Mutational analysis of a nanobody designed against a Stappiaceae DUF1508 protein

The target was a DUF1508 domain-containing protein from Stappiaceae, possibly a single domain of it, with the sequence: MKTTWKRTSPDRDNDGTATTNALPGISARVYLENGGRHWYWFVNGKAAISRGQEDTKDGAKAAVEAEFERIAAER

The starting nanobody, numbered sequentially rather than by an antibody scheme, was: QVQLVESGGSLVQPGGSLRLSCAASGRYLRAYAIGWFRQAPGKEREFVAAIFLVTGRKNYADSAKGRFTLSRDNTKNTVYLQMNSLKPDDTAVYYCAASRVGIVELSESDVNYWGQGTQVTVSS

A model of the two together, with the target as the first chain:
């Protein structure tokens, strides 16, 4: 499974969006809490699927990628 | 799907210690937070502690902080709850729980799979 990450805005490094061709209609976002120290992550389809919080950007991205793998395996 | 089997519940004296185990089986376990809730007689089931397996992030309810410690055995997919300085108020059925939500504190509605529960009794 290939996950595609991109910045949600081209000029920001603290807000990213992910998709994968293996999961049409599923997307994810990670972003740094405004003024904070925590990275939020969200995975959505037609409705919210899962969410969480990590101490680092890489942790939030790892959470998203693990969730994409779980969703693909359960379909 | 995920299956959870708790063990280690016992009768202990106040001030004692006890270690609970939750053996998890299933596919893609690393995408789950695995942890513990408890339910005392006449009370709602409440969050105790959880670990998000992919990142190792641990979260504790205020009632557990300083006395309870989560750990895991990466080779066995087993999560442990070490409970120290036990009080009568800790008497409850302890449930292992698995959730695909990785937030600081889980609610019952966040839980996808429950274990059967193990009884902990703290009494003189």
């Amino acid at each position: 499974m290939k996950t595609t990450w991109k910045r949600t805005s081209p000029d920001r490094d603290n807000d990213g969006t992910a998709t994968t061709n293996a999961l049409p209609g599923i997307s994810a976002r990670v972003y740094l809490e405004n003024g904070g120290r925590h990275w939020y992550w969200f995975v959505n389809g037609k409705a919210a699927i899962s969410r969480g919080q990590e101490d680092t950007k890489d942790g939030a991205k790892a959470a998203v990628e693990a969730e994409f793998e779980r969703i693909a395996a359960e379909r | 799907q995920v299956q959870l089997v708790e063990s280690g519940g016992s009768l202990v004296q106040p001030g004692g210690s006890l270690r609970l185990s939750c053996a998890a089986s299933g596919r893609y376990l690393r995408a789950y937070a695995i942890g513990w809730f408890r339910q005392a007689p006449g009370k709602e089931r409440e969050f105790v502690a959880a670990i998000f397996l992919v990142t190792g992030r641990k979260n504790y309810a205020d009632s557990a902080k300083g006395r309870f410690t989560l750990s895991r055995d990466n080779t066995k997919n087993t999560v442990y709850l070490q409970m120290n300085s036990l009080k009568p108020d800790d008497t409850a059925v302890y449930y292992c729980a698995a959730s695909r939500v990785g937030i600081v504190e889980l609610s019952e509605s966040d839980v996808n799979y429950w274990g059967q529960g193990t009884q902990v009794t703290v009494s003189s």

All structures and effects described here were computed, and none was measured experimentally.

Trial 1 combined V101I and I103F in the binder's CDR3, where V101 grazed target R51 and I103 packed against it. Computed binding was essentially unchanged, and the starting design remained the running best. I101 only brushed target S50 and R51, while F103 lay along R51, G52 and Q53. Extra hydrophobic bulk over this strand apparently offered no net benefit.

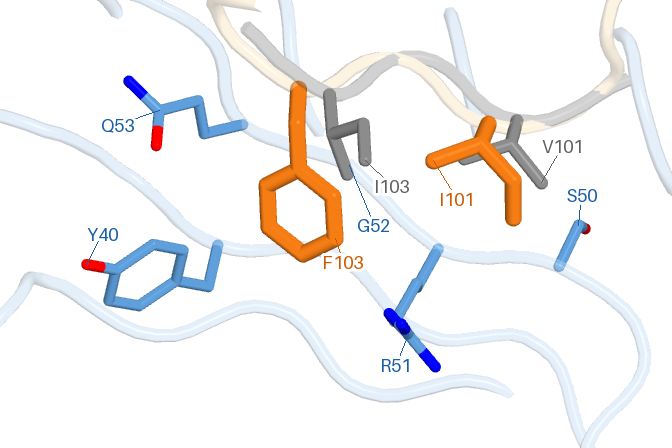
V101I and I103F beside target S50, R51, G52 and Q53, with old side chains in gray, new ones in orange and target residues in blue. Throughout, dashed lines are the polar contacts of just the one model drawn; a bond that most other predictions lack is treated as absent in the text.

Trial 2 paired Y32Q in CDR1 with G102T in CDR3. Y32 had rested on target R70 and hydrogen-bonded to E74, while G102 made backbone-to-backbone hydrogen bonds with target R51 and Q53. The pair was predicted to destabilize the complex severely, and the variant could not be placed reliably. A branched side chain may have disrupted the backbone pairing, although loss of the aromatic ring could also have been responsible.

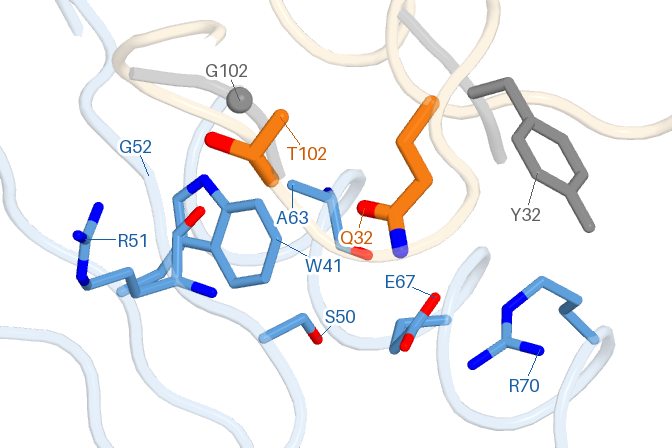
G102T and Y32Q, overlaid on the earlier pose, near target W41, R51, G52 and R70.

Trial 3 made T55A in CDR2, where the threonine hydrogen-bonded to target E54 and packed against E54 and G59. Computed binding went down. No dependable pose emerged, but alanine lacks both the hydroxyl and the branching methyl group that probably supported those contacts.

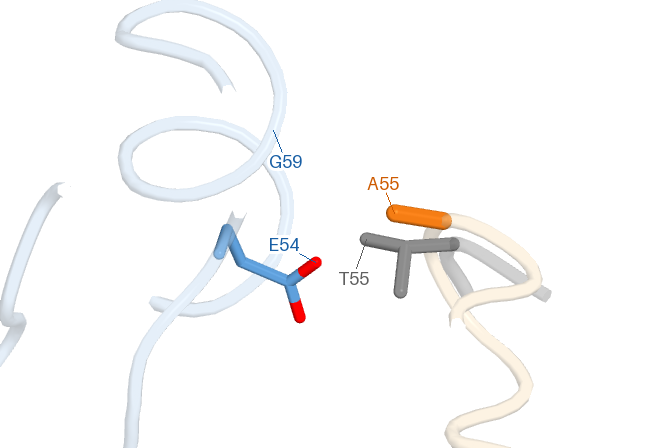
T55A with target E54 and G59.

In trial 4, T55R replaced the same threonine, next to target E54 and G59, with a long, positively charged residue. This was predicted to diminish binding greatly, and the new contacts were uncertain. Although arginine could in principle pair with the glutamate, the site probably suited only a compact side chain.

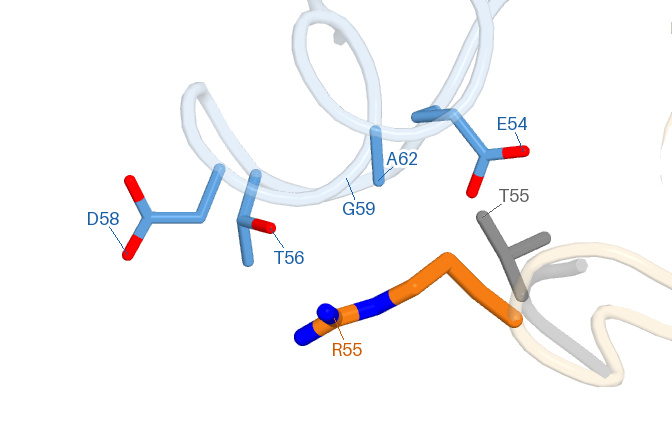
T55R among target E54, T56, D58, G59 and A62.

Trial 5 introduced Y28R and T55Y. Y28 in CDR1 had lain against target helix residues E69, R70 and A73, and T55 against target E54 and G59. Computed binding fell sharply, leaving no trustworthy model of the complex. The other substitutions of T55 made it a plausible cause, but the two mutations were not separated.

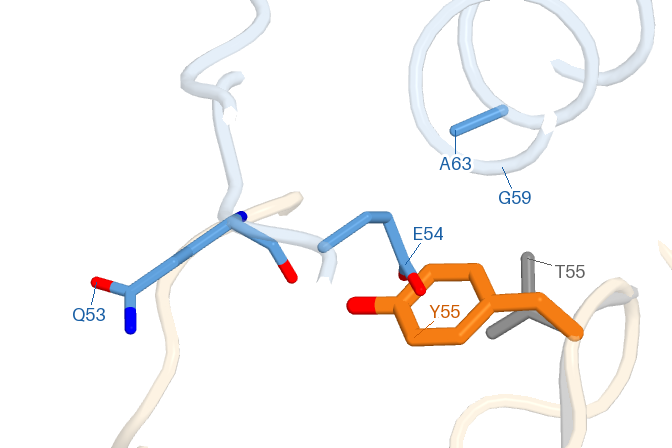
T55Y, overlaid on the earlier pose, near target Q53, E54, G59 and A63.

Trial 6 tested F52L in CDR2, where the phenyl ring packed against target W41 and A63. The mutation was predicted to destabilize the complex. The leucine's position could not be established, but a smaller, nonaromatic side chain would probably fill the space between the tryptophan and the helix less well.

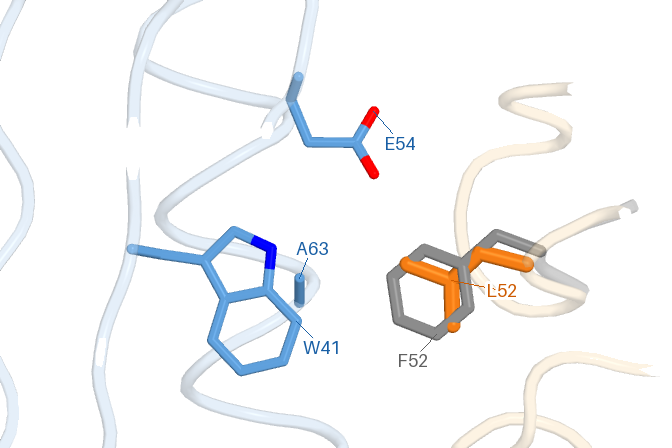
F52L with target W41, E54 and A63.

Trial 7 made V54M in CDR2, at a valine that sat on target A62, A63 and A66. A large drop in computed binding followed, with no well-defined pose. These alanines form a shallow hydrophobic patch on the helix, and the longer methionine may have prevented the loop from approaching it closely.

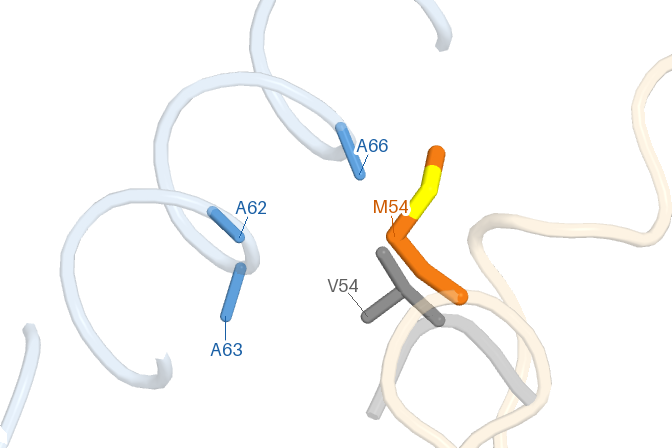
V54M facing target A62, A63 and A66.

Trial 8 introduced Y28T, shortening the CDR1 residue that had covered target E69, R70 and A73. The change was predicted to boost binding, and the variant became the running best. T28 packed against target R70 alone. The reduced contact did not itself explain the gain, although a smaller residue may have let the loop settle more comfortably against the helix.

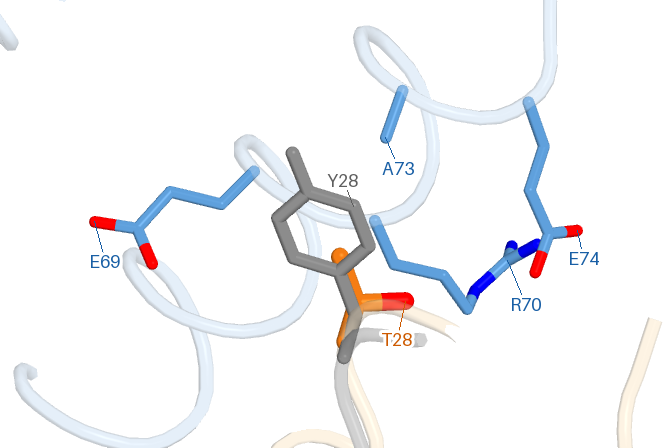
Y28T beside target E69, R70, A73 and E74.

Trial 9 added R27Y and R100Y to the design carrying T28. R27 in CDR1 had made only glancing contact with target A73, while R100 in CDR3 packed against target R70 despite their like charges. Together the mutations were predicted to diminish binding substantially. No reliable pose was obtained, so the loss could not be traced to either one, and any relief of charge repulsion was evidently outweighed.

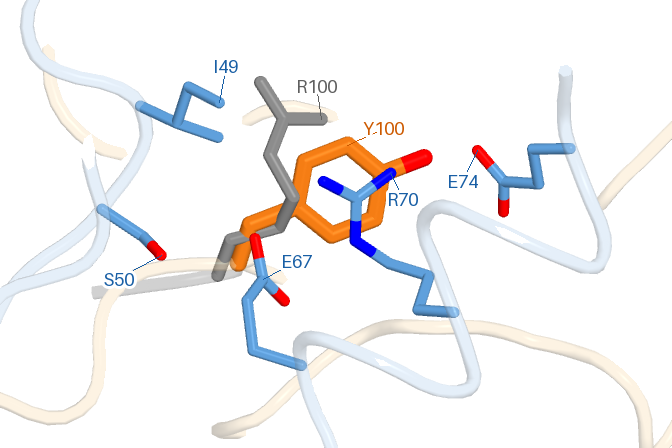
R100Y, overlaid on the earlier pose, near target I49, S50, E67 and R70.

In trial 10, V54F put an aromatic ring in place of the valine on target A62, A63 and A66. Computed binding went down steeply, and the binder's placement was uncertain. As with methionine, the likely difficulty was a side chain too large for the gap between CDR2 and the helix, which hydrophobicity could not offset.

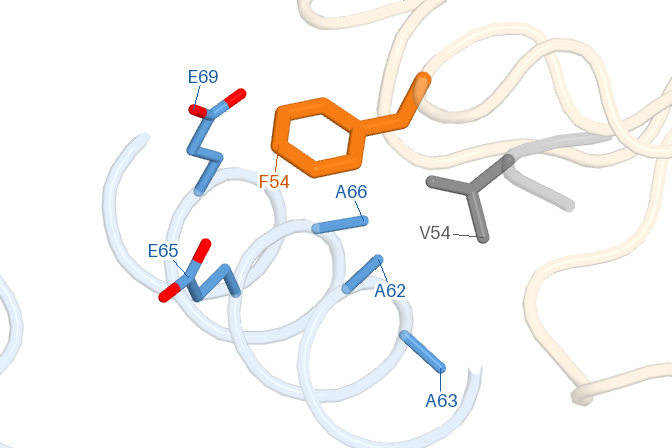
V54F with target A62, A63, E65, A66 and E69.

Trial 11 tested R30W in CDR1, where the arginine packed against target A66 and formed a salt bridge with E69. The complex was predicted to be destabilized. W30 lay across target A66, E69 and R70, and binder T28 gained a hydrogen bond and packing with target E74. However, the salt bridge disappeared, binder A31 lost its packing on target A66, and binder V54 lost that on target A63. The bulky indole may have shifted the small residues off the helix.

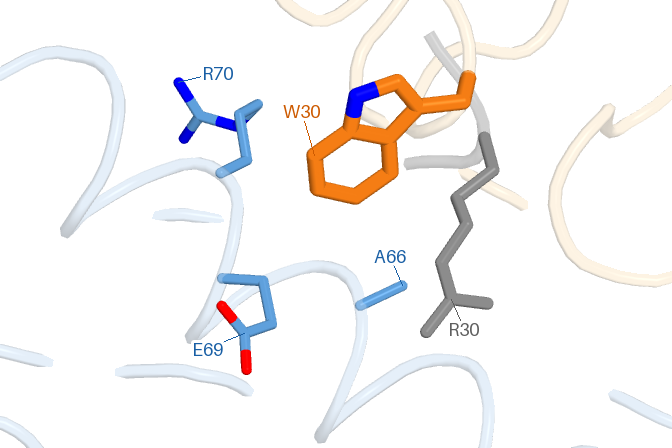
R30W against target A66, E69 and R70.

Trial 12 combined the reversion T28Y with F52Y. T28 had touched target R70, and F52 target W41 and A63. Computed binding dropped markedly. Y28 regained its original contacts, whereas Y52 packed against target E54 and A63 and no longer against W41. Packing of binder R30 on target A66 and of binder V54 on target A63 was also lost. The reversion undid an earlier gain, but the size of the drop suggested that the added hydroxyl at position 52 was also unfavorable, perhaps by drawing the ring away from the tryptophan.

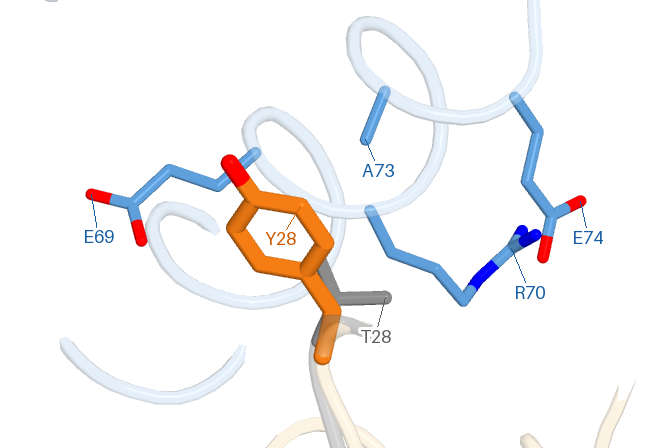
T28Y beside target E69, R70, A73 and E74.

Trial 13 made D110I at a CDR3 residue that had no persistent contact with the target. The mutation was predicted to diminish binding. I110 had no such contact either, so the contacts did not explain the result. An effect on loop shape or on longer-range charge attraction was possible.

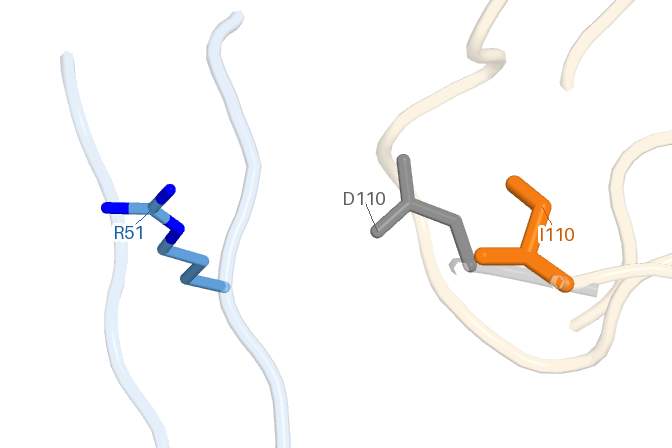
D110I and target R51.

Trial 14 changed two CDR2 residues through V54W and R57L. V54 had occupied the target's alanine patch, while R57 hydrogen-bonded to the backbone of target Q53 and formed a salt bridge with D55. The combination was predicted to destabilize the complex strongly and gave no credible pose. Tryptophan probably crowded the helix as other large residues had, and leucine could supply neither polar interaction, but their shares of the loss were unknown.

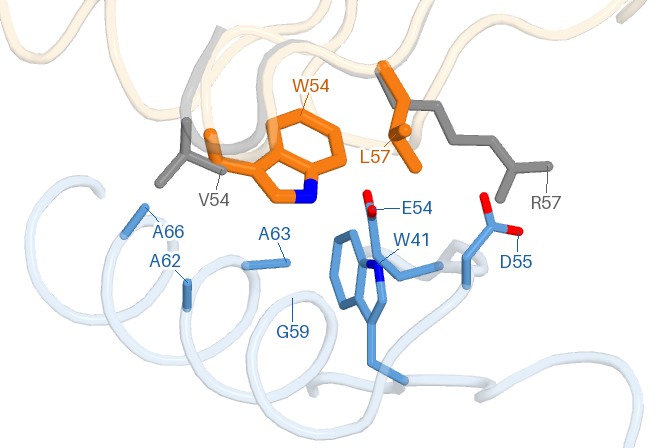
V54W and R57L, overlaid on the earlier pose, near target E54, D55, A62, A63 and A66.

In trial 15, T55S removed a methyl group from the threonine that hydrogen-bonded to target E54 and packed against E54 and G59. Computed binding declined. S55 kept the hydrogen bond but lost the packing, which suggested that the hydroxyl alone was insufficient and that the methyl group helped to seat CDR2.

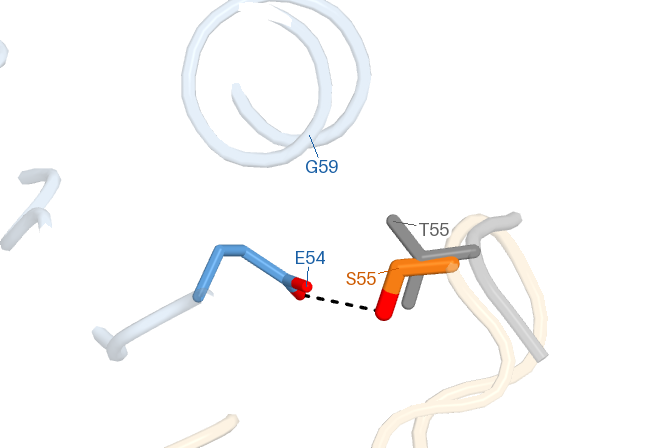
T55S with target E54 and G59.

Trial 16 paired A31N with I103F. A31 in CDR1 had been tucked against target A66 and R70, while I103 only skimmed target R51, G52 and Q53 in this model. Binding was predicted to be greatly diminished, and the new contacts could not be resolved. Because I103F had been tolerated alongside V101I, the larger, polar asparagine was the likelier cause, although it was not tested alone.

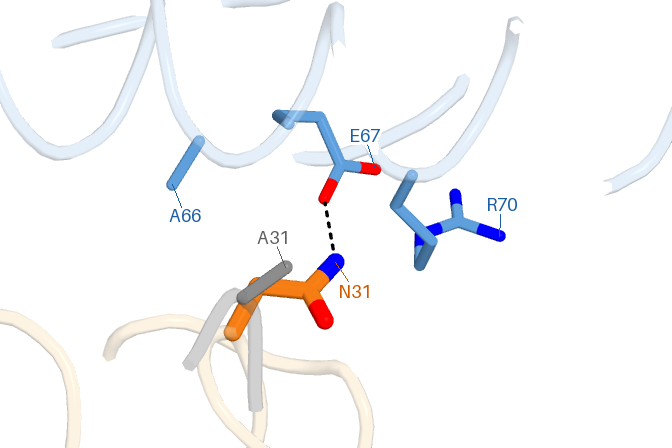
A31N facing target A66, E67 and R70.

Trial 17 replaced two arginines through R30M and R100Y. R30 had packed against target A66 and formed a salt bridge with E69, and R100 had lain against the positively charged target R70. Computed binding went up, and both mutations joined T28 in the running best. M30 made only light contact with target A66, so the salt bridge was dispensable in this setting. Y100 packed against target S50 and R70 and made a backbone hydrogen bond to S50. Relief of charge repulsion was a plausible reason for the gain, but neither mutation was isolated, and R100Y had fared very differently when paired with R27Y.

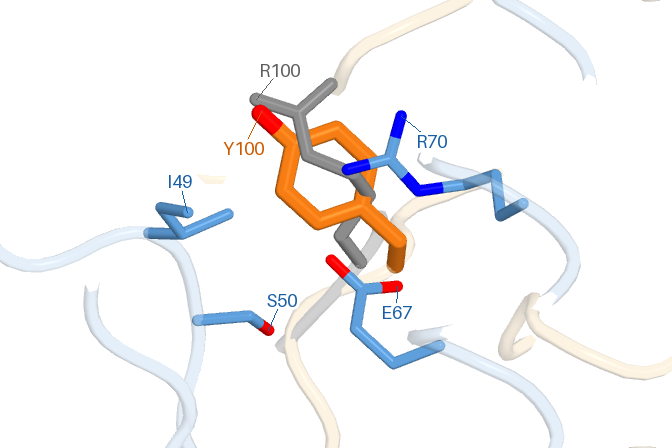
R100Y among target I49, S50, E67 and R70.

Trial 18 applied I103G to this design, removing a CDR3 side chain that packed against target R51. The mutation was predicted to stabilize the complex and was carried forward. G103 only grazed target Q53, but binder V101 now packed against target R51, and binder D110 formed a salt bridge with that arginine. Binder Y100 lost its contacts with target S50. Removing the isoleucine probably gave the loop room or flexibility to engage the arginine through other residues.

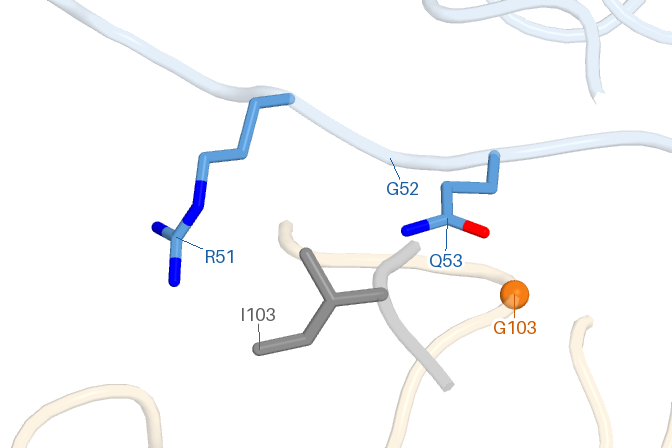
I103G beside target R51, G52 and Q53.

The best design overall carried Y28T, R30M, R100Y and I103G. Its computed binding was far above that of the starting design, and its interface was modelled with confidence. Its sequence was: QVQLVESGGSLVQPGGSLRLSCAASGRTLMAYAIGWFRQAPGKEREFVAAIFLVTGRKNYADSAKGRFTLSRDNTKNTVYLQMNSLKPDDTAVYYCAASYVGGVELSESDVNYWGQGTQVTVSS

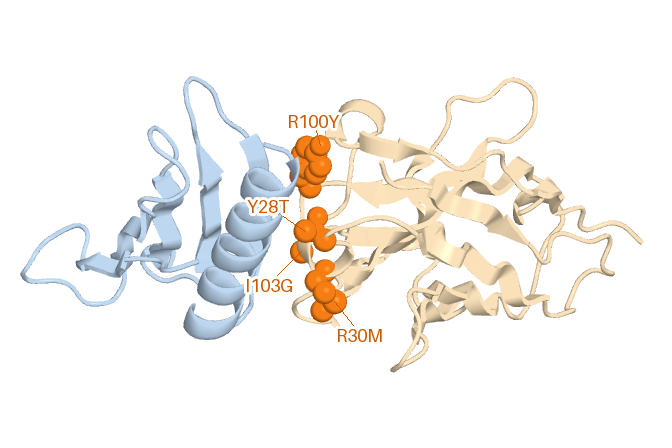
The final complex, with the target in pale blue, the binder in pale orange and the side chains that differ from the start as orange spheres.

Taken together, the predictions favored a binder that met the target's helix with compact side chains and paired with its neighboring strand through the backbone. CDR2 tolerated none of the changes tried. It was best served by phenylalanine at position 52 against target W41 and A63, a small hydrophobic valine at 54 on the alanine patch, and threonine at 55 for both hydrogen bonding and packing at target E54 and G59. Binder R57, never changed alone, complemented target D55. Around target R70, the favored arrangement was small binder residues at 28 and 31 and tyrosines at 32 and 100, with methionine at 30 accompanying Y100. Binder R27 added a hydrogen bond to the backbone of target A73.

Along the strand, the predictions favored glycine at binder position 102 for backbone pairing with target R51 and Q53, glycine at 103, and aspartate at 110 opposite target R51. They argued against larger residues at binder positions 54 and 55, trimming T55, replacing F52 with leucine or tyrosine, and placing tryptophan at 30. With less certainty, they also disfavored enlarging binder A31 or G102 and keeping a positive charge at position 100 beside target R70.